# A minibinder against nuclear transport factor 2

An exposed phenylalanine on a helix of Branchiostoma nuclear transport factor 2 lies at the centre of this binding site, in a hydrophobic patch with polar edges. A 75-residue minibinder covers the patch mainly with its third helix.

Target sequence: MNPQFDQVGRQFVEFYYKVFDENRSGLAPLYRQPSMMTFEGVQLIGAEAIMQKLIALPFQKVQHVVTTVDCQPMLDGGVLVMVVGQLKTDDDPPHGFSQTFVLKNDGSNWFIFSDLFRLVVHSV

Starting binder: SDDDDDDKDFEDFLSYLFKIFSDNGLLDKFNEEELKELRKLIRDAYKKGGPSPENREKIYREAINFLFNAYLKKA

Backbone model:
């Protein structure tokens, strides 16, 4: 297990959303062919499909405001990361979101192995 | 000369990338040696692929990957 799991996960979250909110096409090198994204229940496999989804998202301006980050070490040296926060797109009202990542290291470089995204939406 | 124009185009592109990275706080954790390494990576890729928009986008992504892995190693 990676003894730096908490710092690795927190540094990842900071980096990820900085790049996402600035220019999400820059996230391409963080994903690989075996990477899988589940976006609101839709499963996408591979960096190309994942990036096509992110680029096609229907907004021009985006800001993630992270409120909670939880990190856990994995037996293989990976890091499980859970994020909760708010998402503001264009002039729309902000929405709650949760996002879970699994980070893996191939011996030299980190990458996103798993990415699960959910908007937190409740009708009252 | 042609070399001078190419150097200016590259320096403008390099300055543009570093301004984006700096303004977004992506360079805050890096020392001069690491920044020199990043500059070399960008210069080598620019010389190899030239000034096309496609290669500039590729270079941006390569720089992001460099910053990403270096950022996580500073934990």
């Amino acid at each position: 297990m990676n003894p730096q799991f908490d710092q690795v996960g927190r540094q990842f979250v900071e980096f990820y959303y900085k790049v996402f909110d600035e220019n999400r096409s820059g996230l391409a090198p963080l994903y690989r062919q075996p990477s899988m994204m589940t976006f609101e229940g839709v499963q996408l496999i591979g960096a190309e499909a994942i990036m096509q989804k992110l680029i096609a998202l229907p907004f021009q301006k985006v800001q993630h405001v992270v409120t909670t980050v939880d990190c856990q070490p994995m037996l293989d040296g990976g890091v499980l990361v859970m994020v909760v926060g708010q998402l503001k797109t264009d002039d729309d009202p902000p929405h709650g979101f949760s996002q879970t990542f699994v980070l893996k290291n191939d011996g030299s470089n980190w990458f996103i192995f798993s990415d699960l995204f959910r908007l937190v939406v409740h009708s009252v | 000369s042609d070399d001078d124009d190419d150097d200016k185009d590259f320096e403008d592109f390099l300055s543009y990338l570093f301004k984006i990275f700096s303004d977004n706080g992506l360079l805050d954790k890096f020392n001069e040696e690491e920044l020199k390494e990043l500059r070399k990576l960008i210069r080598d890729a620019y010389k190899k692929g030239g000034p096309s928009p496609e290669n500039r986008e590729k270079i941006y992504r390569e720089a992001i990957n460099f910053l990403f892995n270096a950022y996580l190693k500073k934990a």

All structures and binding changes here come from computation, and none has been checked by experiment. Each trial makes one replacement in the template, meaning the best design so far, which changes only when a replacement improves on it.

## Helix 3, from its hydrophobic face to its polar edges

Trial 1 makes L67S in helix 3, where leucine rests against the target's central phenylalanine, F15. Relative to the template, the replacement is predicted to make a much poorer binder. Serine still touches F15, but hydrogen bonds to target K18 and S25 disappear elsewhere. A small polar side chain probably covers the ring poorly.

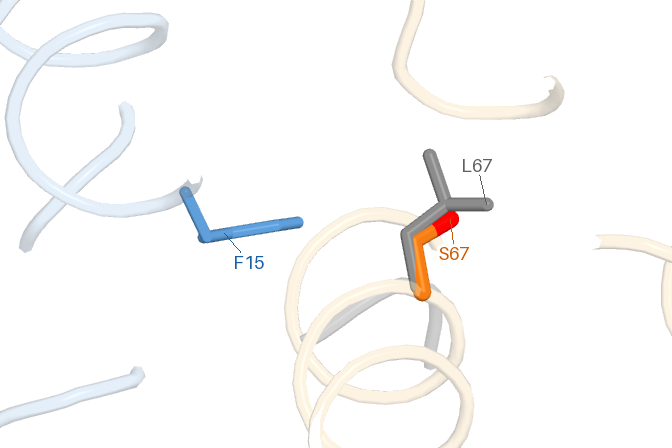
L67S beside target F15, with the old side chain in gray, the new one in orange and target residues in blue. These views use one predicted model apiece and draw its polar contacts as dashes; the text goes by what most predictions agree on, which may be fewer bonds.

Trial 2, K73H, replaces a helix 3 lysine that only grazes target S108. In the model, this is a neutral change for binding. Histidine hydrogen-bonds to the S108 backbone, a gain perhaps offset by lost contacts with target S25 and V19.

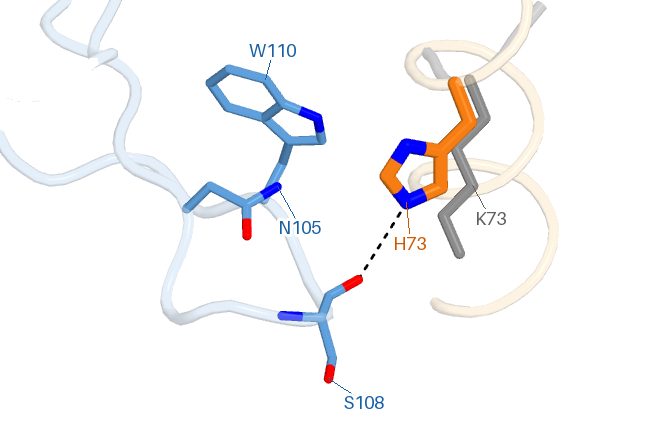
K73H with target N105, S108 and W110.

Trial 3, L67A, returns to the leucine on target F15. The computed verdict is an impaired binder. Alanine keeps that contact, while hydrogen bonds to the target backbone at K18 and S25 are lost. Together with serine, it suggests that this position needs nonpolar bulk.

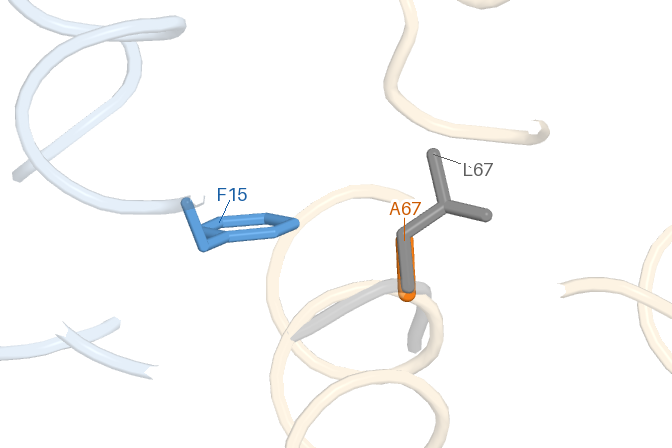
L67A beside target F15.

Trial 4, E57Y, changes a glutamate early in helix 3 that hydrogen-bonds to target S25. The variant is expected to bind far more loosely. Tyrosine merely brushes S25, and binder Y60 leaves target G26. The ring probably cannot reproduce the carboxylate's bonding geometry.

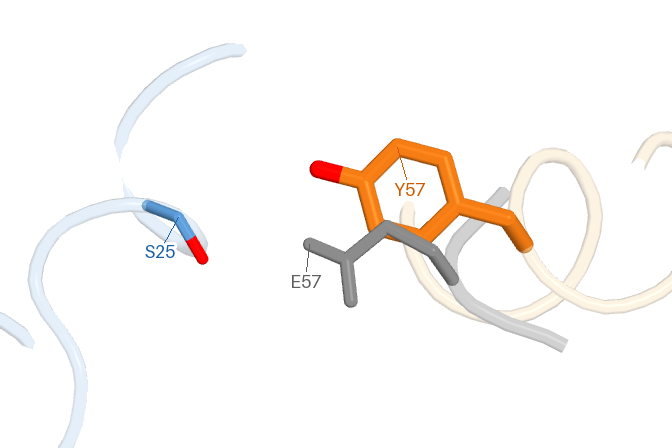
E57Y beside target S25.

Trial 5, F68G, removes a helix 3 ring nestled among target F12, F15, L30 and W110. It makes a far poorer predicted binder than the template. The model cannot place this variant reliably, so its contacts are unknown. Glycine presumably leaves the pocket empty and may also loosen the helix.

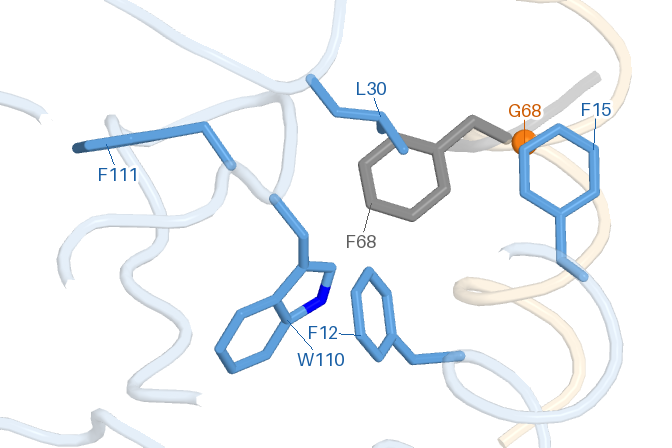
F68G among target F12, F15, L30, W110 and F111.

Trial 6, F68I, puts isoleucine into that same pocket. The replacement is computed to be neutral for binding. Isoleucine reaches target F12, F15 and L30 but not W110, and new hydrogen bonds form elsewhere with target E22 and Q11. An aromatic ring is apparently not essential here.

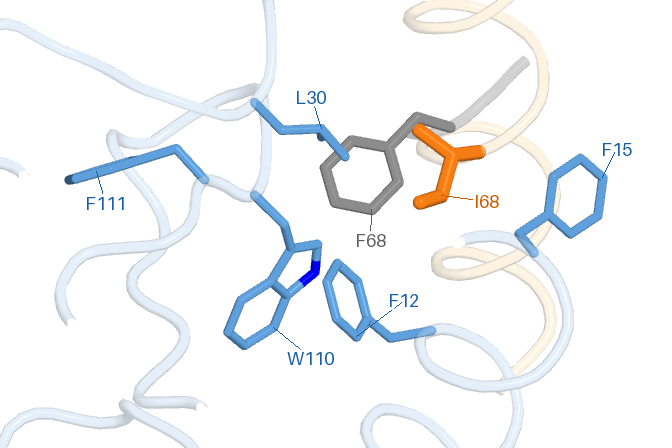
F68I among target F12, F15, L30, W110 and F111.

Trial 7, E57R, reverses the charge of the residue bonded to target S25. The prediction is an impaired binder. Arginine finds no lasting partner, and binder R61 also loses its bond to S25. As with tyrosine, losing the glutamate's hydrogen bond is a plausible cause.

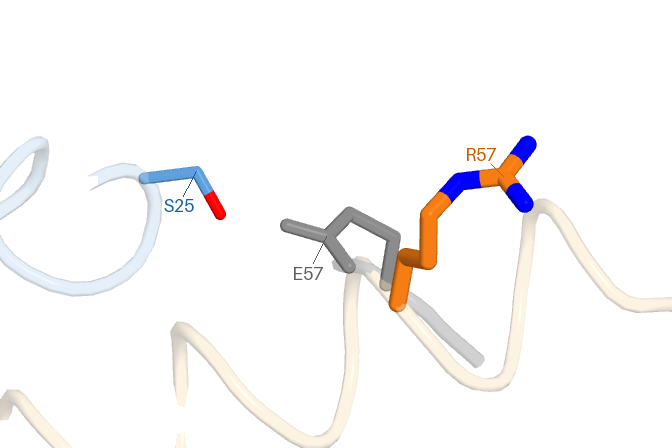
E57R near target S25.

Trial 8, N69F, replaces a helix 3 asparagine that hydrogen-bonds to target N109 and the backbone of target W110. Modelled binding is much looser. No dependable arrangement of the complex emerges, but a bulky ring unable to make those bonds probably suits this polar edge badly.

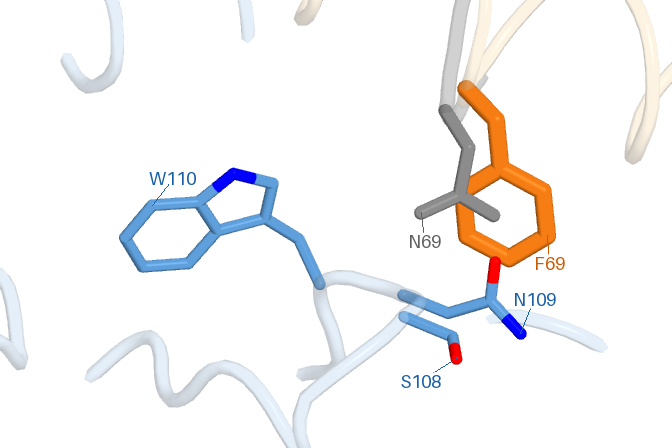
N69F with target S108, N109 and W110.

Trial 9, F68L, again replaces the ring lying against target F12, F15, L30 and W110. Relative to the template, it gives a poorer predicted binder. Leucine keeps F15 and L30 but misses F12 and W110. Since isoleucine retains F12 and is tolerated, reaching that residue may be what separates the two isomers.

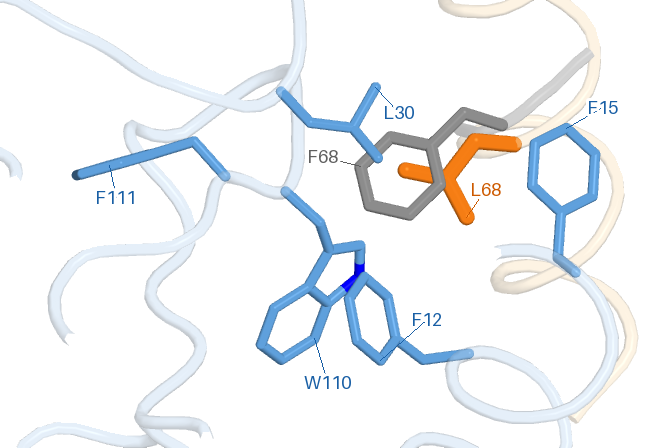
F68L among target F12, F15, L30, W110 and F111.

Trial 10, Y71W, changes a tyrosine late in helix 3 that lies across target Q11, E14 and F15 and hydrogen-bonds to E14. It is a large predicted improvement for binding, and the variant becomes the template. Tryptophan keeps those neighbours and trades the E14 bond for bonds to the side chain and backbone of Q11. Elsewhere, binder Y60 gains a bond to the backbone of target N23, while binder N69 loses its bond to target W110. The broader indole probably covers the target helix better while still offering a hydrogen-bond donor.

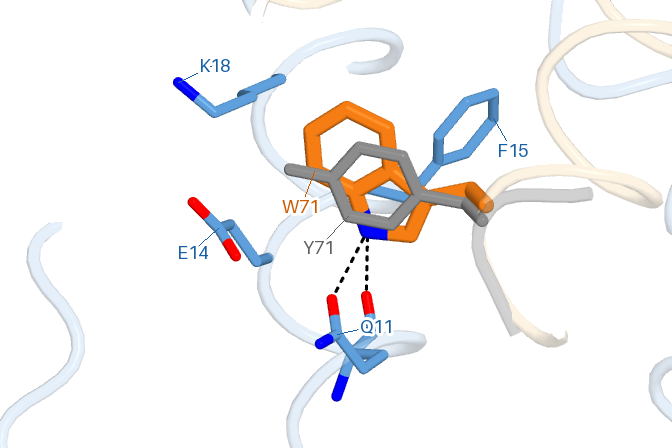
Y71W with target Q11, E14, F15 and K18.

## The surfaces around target P29 and W110

Trial 11, I64V, shortens a helix 3 residue touching target F15, V19 and G26 in the template that now carries W71. The computed verdict is an equivalent binder. Valine keeps the same partners, so the extra carbon seems to add little.

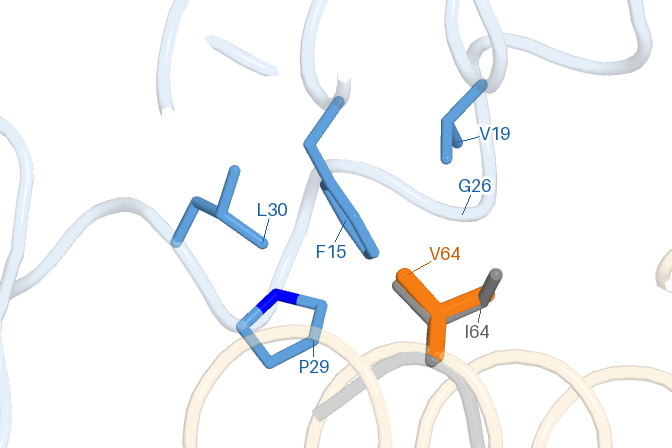
I64V with target F15, V19, G26, P29 and L30.

Trial 12, R61G, removes a helix 3 arginine that bonds to the backbone of target S25 and lies along target A28 and P29. The variant is predicted to bind more loosely. Glycine hardly reaches P29, and binder E57 also loses its S25 bond. Weaker anchoring at this edge, or a more flexible helix, could explain the result.

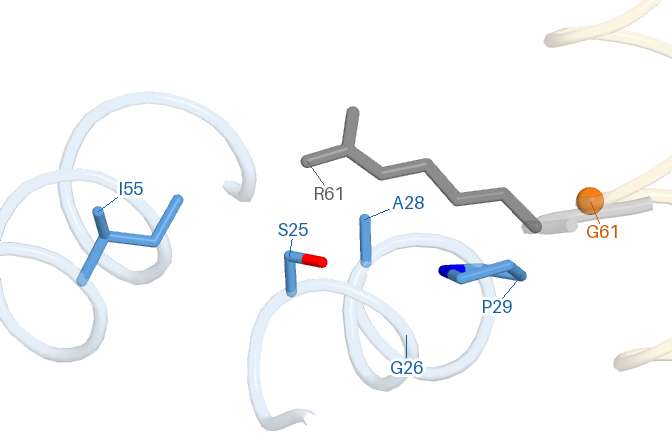
R61G near target S25, A28 and P29.

Trial 13, L72Y, replaces a leucine near the end of helix 3 that contacts target Q11, F12 and W110. The model makes it a far poorer binder than the template. Tyrosine retains only W110, suggesting that its rigid, polar-tipped ring does not fit the recess.

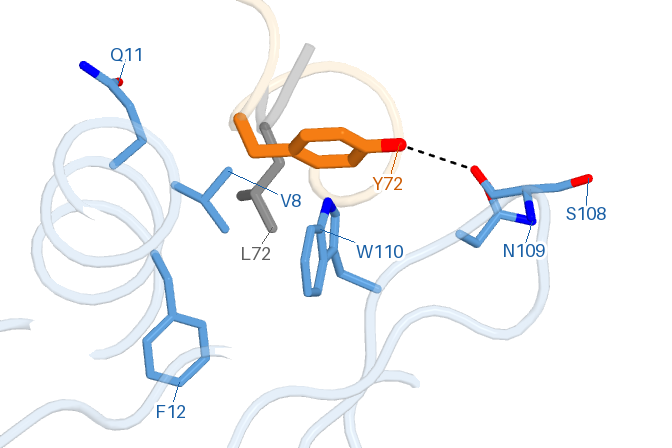
L72Y near target V8, Q11, F12 and W110.

Trial 14, R61Q, revisits the arginine on target S25, A28 and P29. This is a neutral change for predicted binding. Glutamine gives up A28 but preserves the S25 backbone bond and the P29 contact, so the positive charge appears dispensable.

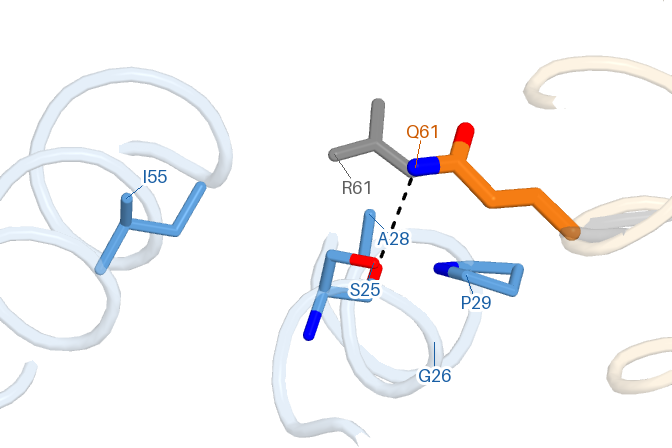
R61Q near target S25, A28 and P29.

## Helix 1 and the binder's tail

Trial 15, I20H, changes a helix 1 isoleucine that leans on target E22. The predicted verdict is a severely impaired binder. Histidine makes no stable target contact, and hydrogen bonds to target K18, N23 and S25 vanish elsewhere. These scattered losses suggest that isoleucine helps position the binder's helices.

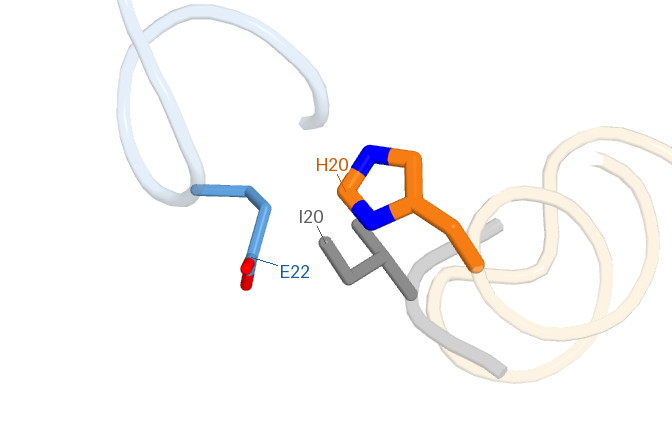
I20H near target E22.

Trial 16, A75Q, lengthens the binder's terminal residue, which touches target Q7. The variant is expected to bind much like the template. Glutamine only skims target Q4, Q7 and Q11, probably because the chain end is too mobile to hold it in place.

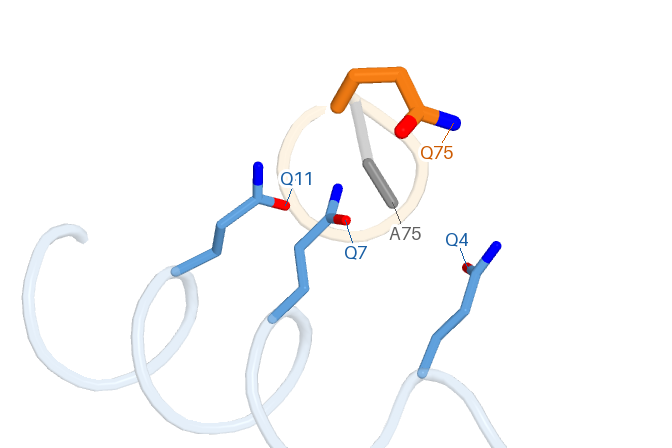
A75Q with target Q4, Q7 and Q11.

## Along helix 3, from target V8 to P29

Trial 17, L72M, replaces the leucine against target Q11, F12 and W110. It makes a better predicted binder and joins W71 in the template. Methionine keeps those partners and reaches target V8, a contact lost when W71 came in. Binder I64 also gains target P29, and W71 gains target K18. A flexible, unbranched chain probably follows this recess in a way that tyrosine cannot.

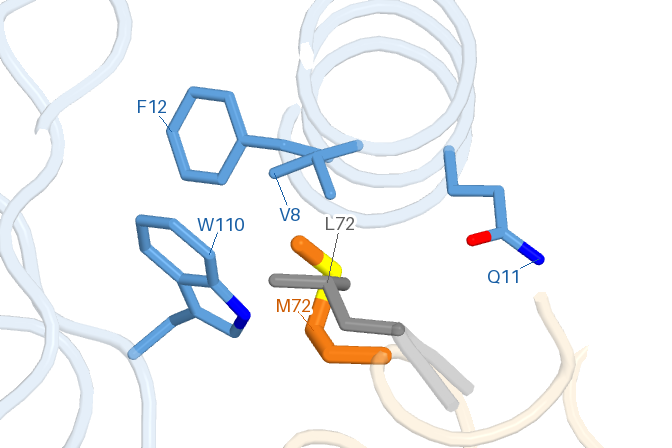
L72M among target V8, Q11, F12 and W110.

Trial 18 makes R61Q in the new template, where arginine still contacts target S25, A28 and P29. The change is again computed to be neutral. Glutamine keeps only the S25 backbone bond, which suggests that this bond matters more than the packing beside it.

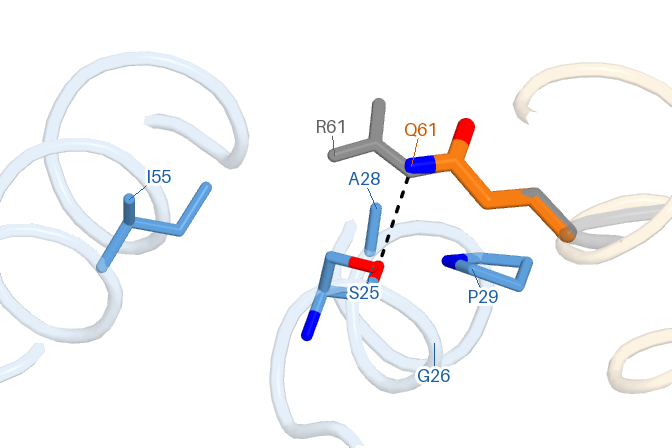
R61Q with target S25, G26, A28 and P29.

Trial 19 repeats I64V, with isoleucine now touching target P29 as well as F15, V19 and G26. The modelled verdict is an equivalent binder. Valine loses P29 and keeps the rest, so that contact seems to contribute little.

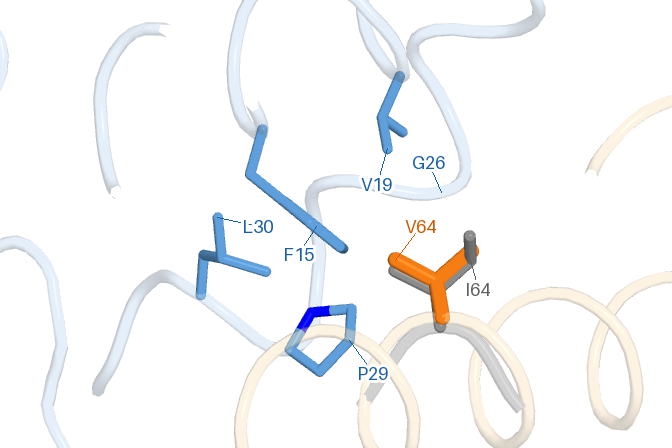
I64V with target F15, V19, G26, P29 and L30.

## The whole interface

The best design carries Y71W/L72M and is predicted to bind far better than the starting binder, with a confidently modelled interface.

Final binder: SDDDDDDKDFEDFLSYLFKIFSDNGLLDKFNEEELKELRKLIRDAYKKGGPSPENREKIYREAINFLFNAWMKKA

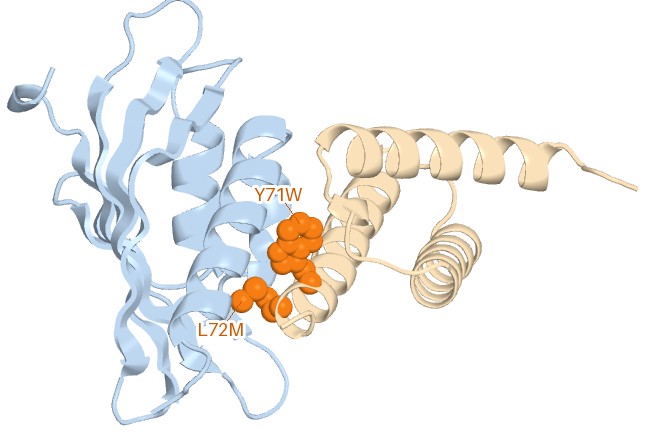
The final complex, with the target in pale blue, the binder in pale orange and the Y71W/L72M side chains as orange spheres.

The predictions favor a closely fitted hydrophobic face on helix 3, centred on target F15. They prefer tryptophan at binder position 71, across target Q11, E14, F15 and K18, and methionine at 72, between target V8, F12 and W110. Leucine suits position 67, and position 68 takes phenylalanine or isoleucine, both of which reach target F12. Either isoleucine or valine serves at 64.

At the edges, the predictions favor keeping binder I20 against target E22 and binder N69 beside target N109. Target S25 is best met by glutamate at 57 and a hydrogen-bond donor, arginine or glutamine, at 61. The replacements tried at 73 and 75 make little difference. The computed results argue against small side chains at 61, 67 and 68, leucine at 68, arginine at 57, and the aromatic rings tried at 20, 57, 69 and 72.